# Mutating a minibinder against an integron gene cassette protein

The binder covers a patch of strands, helices and loops on an integron gene cassette protein from an unclassified Sphingomonas. It is a 63-residue minibinder with its own strands and helix. All structures and binding changes here are computed predictions, not laboratory measurements.

Target sequence: MLRGKNFATGSAGPILSEIAARVSKIAGPGAGDAFLYAEADDGWVAPFVFKDLAESVAYRMLEEDTLCAELSGEILNLWYSAPPDQKWNAVIMTVSGNTFDARFQYAEGWDESEDEADRCNRMVKAKFGDKPITYPTDPL

Starting binder: REYDLPPRFVVRAEPGRARVEFAFVDADGELHDAELEVPNPDGKWPTLLKEITRALREYREAR

Backbone model:
Amino acid sequence: MLRGKNFATGSAGPILSEIAARVSKIAGPGAGDAFLYAEADDGWVAPFVFKDLAESVAYRMLEEDTLCAELSGEILNLWYSAPPDQKWNAVIMTVSGNTFDARFQYAEGWDESEDEADRCNRMVKAKFGDKPITYPTDPL
Amino acid sequence: REYDLPPRFVVRAEPGRARVEFAFVDADGELHDAELEVPNPDGKWPTLLKEITRALREYREAR
């Protein structure tokens, strides 16, 4: 388990589990994975949640107002829990059934000229390839 | 196709206030690109969660 570059030891586990639960709720039921890409900084968070469906990948973050706010708070909790020399720029999580996998991206190689949506699109494309992304018809 | 950009939802919390920024395309095809300001009086998430949720609900009901 990486220690010096990757924060995810000890105190992170319970917070990650809470995040996974909220991601699963936002993504909704069904066999496909739920996917989170989120960026954070001091007092700032931009979460994106997707559900893998048979023919598409559905964006789900704006479907539920309370869940959006709750997830944002838990991601900020995770960010604040990281030691100062282990503050991450982004967390990427896949939730599969009762399990999850999470990894972090740090400042090394970070392209400041992109915005969070551009970086999210690259992550979604890397995860799901050419699957079309669908958006809610009645968000918020 | 001008609406192929992914929607976004961003929270920025500061002492005393927070901003919730979001963008999406509604069922009528109209782009929403909005910023809501809410109070953040104690800097703690339980209070801020209630304020954000209220603001989002009011936005939804007004549109």

Every mutation is in the binder. Each variant is made from, and compared with, the running best, initially the starting design.

## L56R

Q: Binder Leu56, in the helix, lies against target Asp65 and Leu140. What does arginine do here?

A: The variant is predicted to bind more weakly and is dropped. It has no reliable modelled placement, leaving the cause unclear.

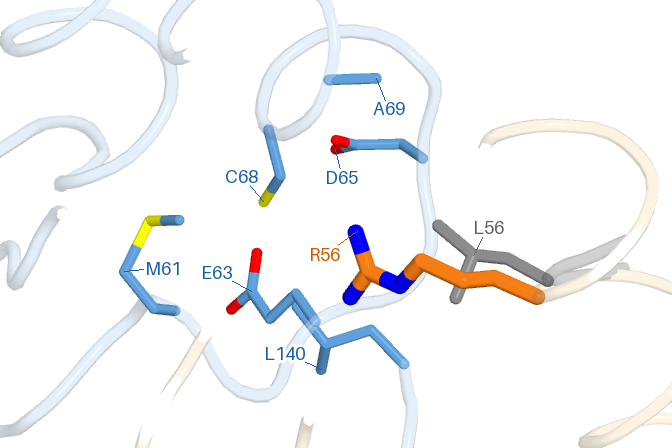
L56R near target Glu63, Asp65 and Leu140, with the old side chain gray, the new one orange and target residues blue. Each close-up shows one of several predicted models, with close polar atoms joined by dashes; the discussion ignores those that don't recur across predictions.

## R8K and L49V

Q: Binder loop residue Arg8 touches target Phe48, while helix residue Leu49 meets target Ala69 and Glu70. What if both are shortened?

A: Predicted binding is much stronger, making this the running best. Lys8 only grazes target Phe48, Tyr59, Leu62 and Glu116, and Val49 keeps leucine's partners. Smaller side chains may fit more comfortably, but neither mutation can be credited alone.

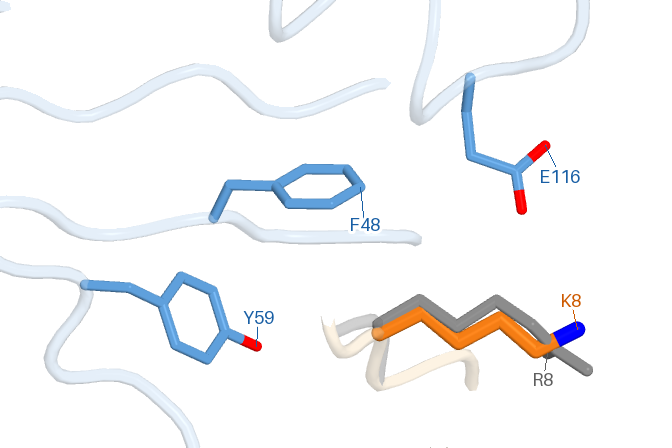
R8K beside target Phe48, Tyr59 and Glu116.

## R63G

Q: The binder's terminal Arg63 forms a salt bridge with target Asp138 and hydrogen-bonds to the backbone of Leu140. How does glycine compare?

A: Predicted binding hardly changes, so the running best stays. Gly63 has no lasting contact, while binder Leu5 picks up target Ala117, Asp118 and Asn121. The terminal salt bridge appears dispensable.

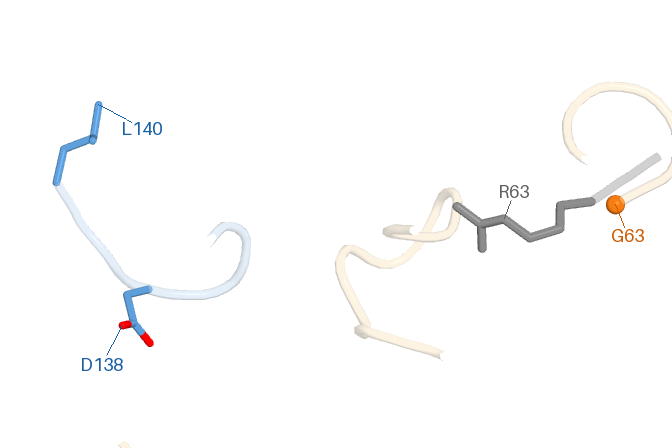
R63G with target Asp138 and Leu140.

## V11F

Q: Binder Val11, in the first strand, touches target Val45 and pairs with its backbone. What follows from introducing phenylalanine?

A: This is predicted to weaken binding greatly and is discarded. The model finds no dependable arrangement; perhaps the ring crowds the paired strands.

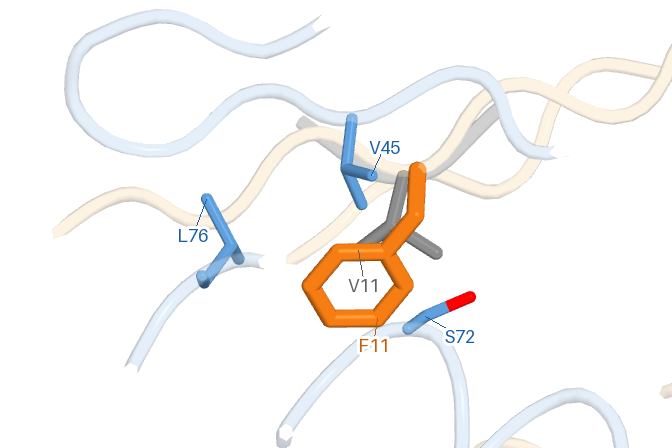
V11F near target Val45, Ser72 and Leu76.

## F9I

Q: Binder loop residue Phe9 nestles among target Pro47, Met61, Leu62 and Cys68. How does isoleucine fare?

A: It is predicted to diminish binding and is not kept. Ile9 retains those partners except Cys68, suggesting that it fills this hydrophobic site less fully.

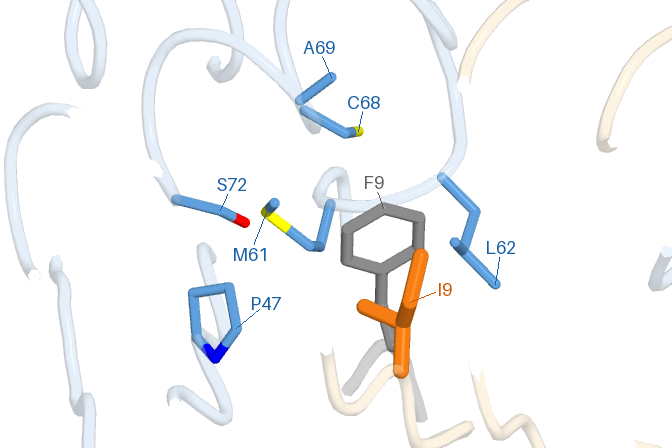
F9I among target Pro47, Met61, Leu62 and Cys68.

## A13V

Q: Binder Ala13, in the first strand, shares a backbone hydrogen bond with target Gly43. What does valine change?

A: The variant is predicted to bind far more tightly and becomes the running best. Val13 keeps the bond and also rests against Gly43. Added contact and valine's preference for strands may both help.

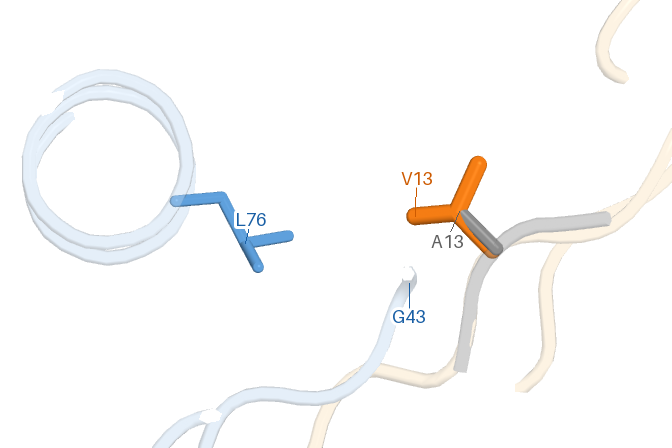
A13V beside target Gly43 and Leu76.

## F9A

Q: Binder Phe9 still contacts target Pro47, Met61, Leu62 and Cys68. What happens with alanine?

A: The mutation is predicted to diminish binding sharply and is dropped. Ala9 reaches only Leu62, probably leaving the ring's space unfilled.

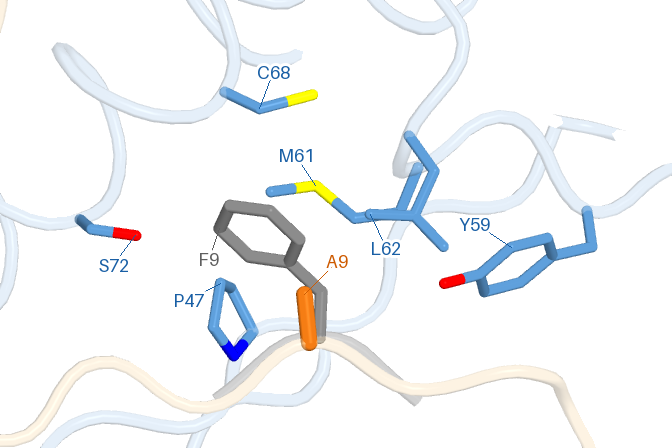
F9A with target Pro47, Met61, Leu62 and Cys68.

## R60E

Q: Binder helix residue Arg60 forms a salt bridge with target Asp65, hydrogen-bonds to the Pro139 backbone and touches Leu140. What does reversing its charge do?

A: Binding is predicted to stay about the same, and Arg60 remains. Glu60 keeps only the Leu140 contact, but binder Arg57 now pairs with Asp65, possibly compensating.

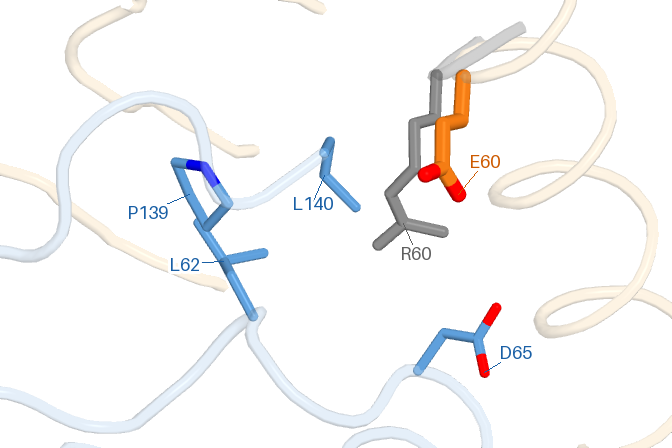
R60E near target Asp65, Pro139 and Leu140.

## R57A

Q: Binder Arg57, also in the helix, brushes target Asp65 and Thr66. How does alanine compare?

A: Predicted binding is essentially unchanged, as is the running best. Ala57 just skims Asp65, consistent with a peripheral position.

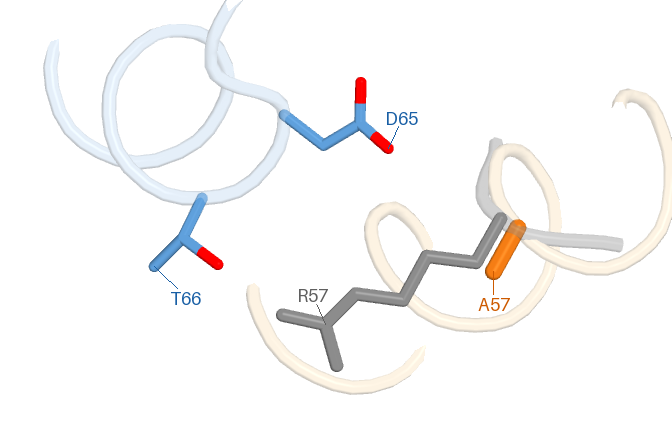
R57A beside target Asp65 and Thr66.

## F9I with Val13 present

Q: Binder Phe9 sits against target Pro47, Met61, Leu62 and Cys68. What does isoleucine do in this background?

A: Again the variant is predicted to bind more weakly and is set aside. Ile9 touches Pro47 and Leu62 but misses Met61 and Cys68, so hydrophobicity alone seems insufficient.

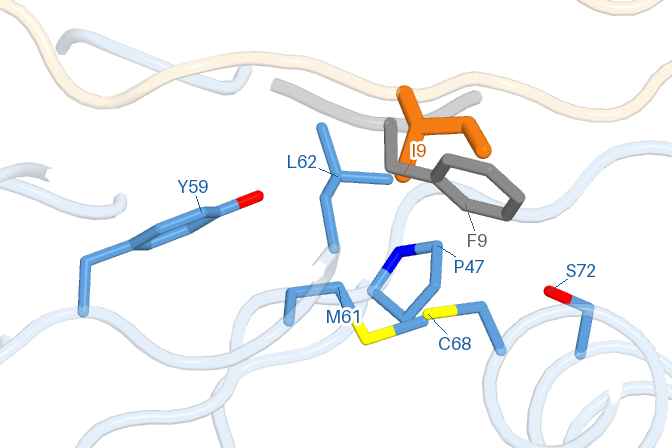
F9I amid target Pro47, Met61, Leu62 and Cys68.

## F9S

Q: What if polar serine replaces binder Phe9 among target Pro47, Met61, Leu62 and Cys68?

A: Serine is predicted to weaken binding substantially, so phenylalanine stays. Ser9 touches Met61 and hydrogen-bonds to target Glu63, apparently a poor exchange for burying a ring.

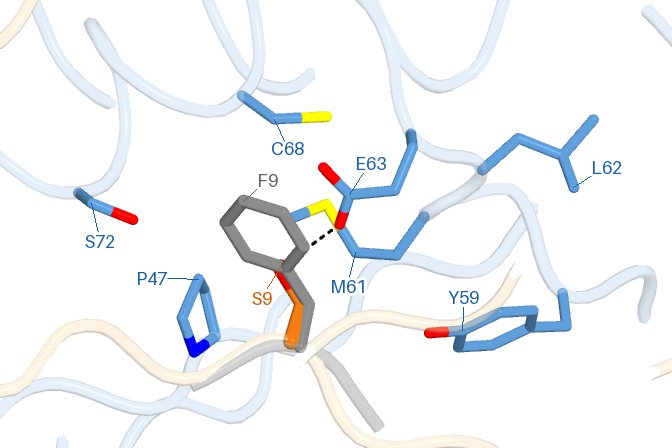
F9S near target Pro47, Met61, Glu63 and Cys68.

## F9A and F24R

Q: Binder Phe9 occupies the site around target Met61, and Phe24, in the second strand, touches target Pro139 and Leu140. What if they become alanine and arginine?

A: This variant is predicted to bind much more weakly and is discarded. Its position on the target is uncertain. F9A alone already causes a large predicted loss, so the effect of F24R is unknown.

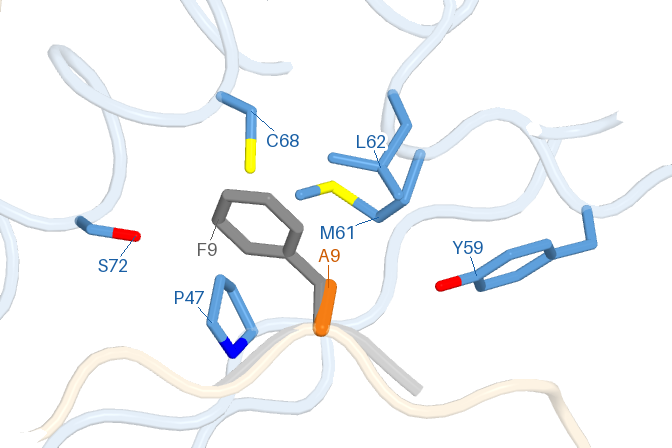
F9A beside target Pro47, Met61, Leu62 and Cys68.

## K8L

Q: Binder Lys8 lightly contacts target Phe48, Tyr59 and Glu116. What does uncharged leucine do?

A: It is predicted to leave binding much as it is, and lysine stays. Leu8 leans on Glu116, suggesting that positive charge is optional here.

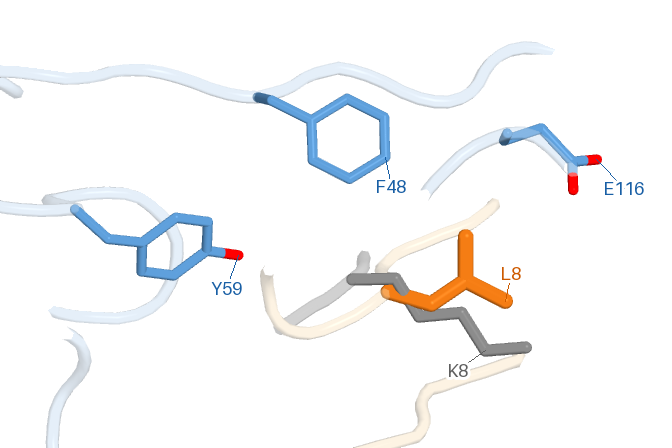
K8L with target Phe48, Tyr59 and Glu116.

## L56R with Lys8, Val13 and Val49 present

Q: Binder Leu56 now touches just target Asp65. How does arginine fare in this setting?

A: Here it is predicted to boost binding, giving a new running best. Arg56 hydrogen-bonds to the backbone of target Glu63, while binder Phe9 trades target Leu62 for Ala69. Arginine suits this acidic stretch, but given its earlier predicted loss, it probably needs the intervening mutations to position it.

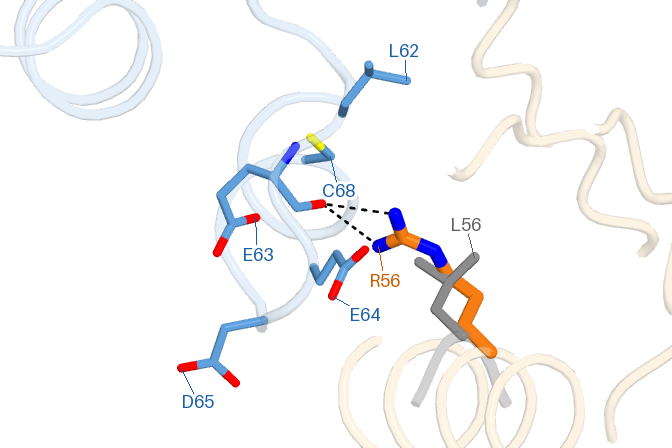
L56R near target Glu63, Glu64 and Asp65.

## V11S

Q: Binder Val11 pairs with the backbone of target Val45. What happens with serine?

A: Predicted binding is far weaker, and valine stays. Ser11 keeps the backbone bond, so the contacts do not explain the loss. Since phenylalanine also fares badly, valine's compact, branched, nonpolar shape may be what matters.

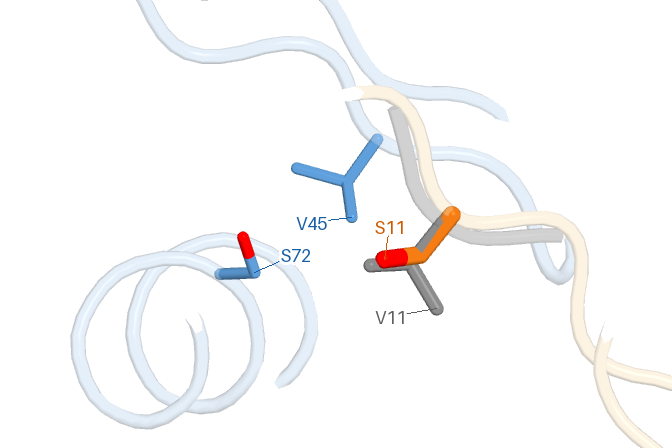
V11S beside target Val45 and Ser72.

## F9G

Q: Binder Phe9 now rests on target Met61, Cys68 and Ala69. What does glycine do?

A: The change is predicted to weaken binding severely and is dropped. No trustworthy complex emerges. Glycine probably empties the site and loosens the loop.

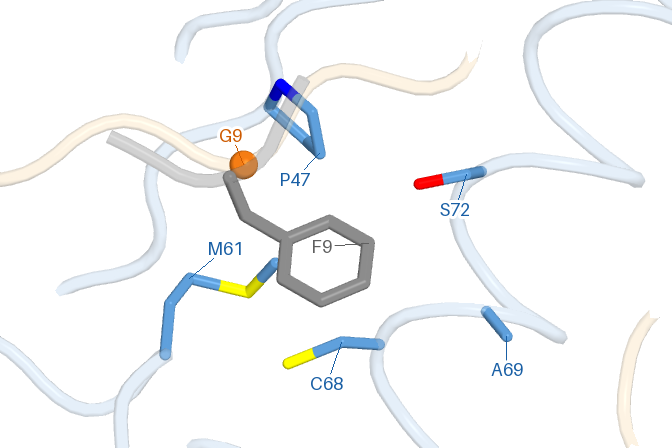
F9G among target Met61, Cys68 and Ala69.

## R60L

Q: Binder Arg60 now forms a salt bridge with target Glu64. How does leucine compare?

A: No appreciable change in binding is predicted, so the running best stands. Leu60 makes no persistent contact, again suggesting that this position contributes little.

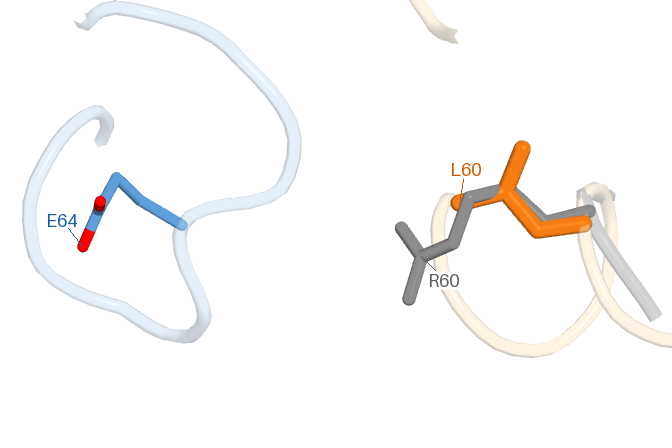
R60L beside target Glu64.

## The overall best design

The best design carries R8K, A13V, L49V and L56R. It is predicted to bind much more tightly than the starting design, with a confidently modelled interface.

Final binder: REYDLPPKFVVRVEPGRARVEFAFVDADGELHDAELEVPNPDGKWPTLVKEITRARREYREAR

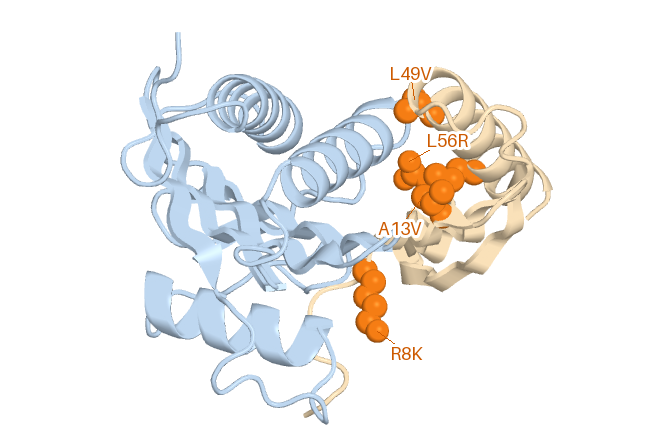
The final complex, with the target pale blue, the binder pale orange and side chains that differ from the start as orange spheres.

## What this target wants

The predictions favor a binder strand paired with target Gly43 and Val45, carrying valine at binder positions 11 and 13. Just before it, binder position 9 favors phenylalanine against target Met61, Cys68 and Ala69.

In the binder helix, Val49 meets target Thr66, Ala69 and Glu70, though its predicted benefit is seen only together with Lys8. Arginine at binder position 56, reaching the target Glu63 backbone, is favored only with the other retained mutations present. Binder Leu5, Pro6, Pro7 and Trp45 also line the modelled interface but are untested.

The predictions argue against shrinking binder Phe9 or making position 11 bulky or polar. Charges at binder positions 8, 57, 60 and 63 appear individually dispensable, even where they form salt bridges.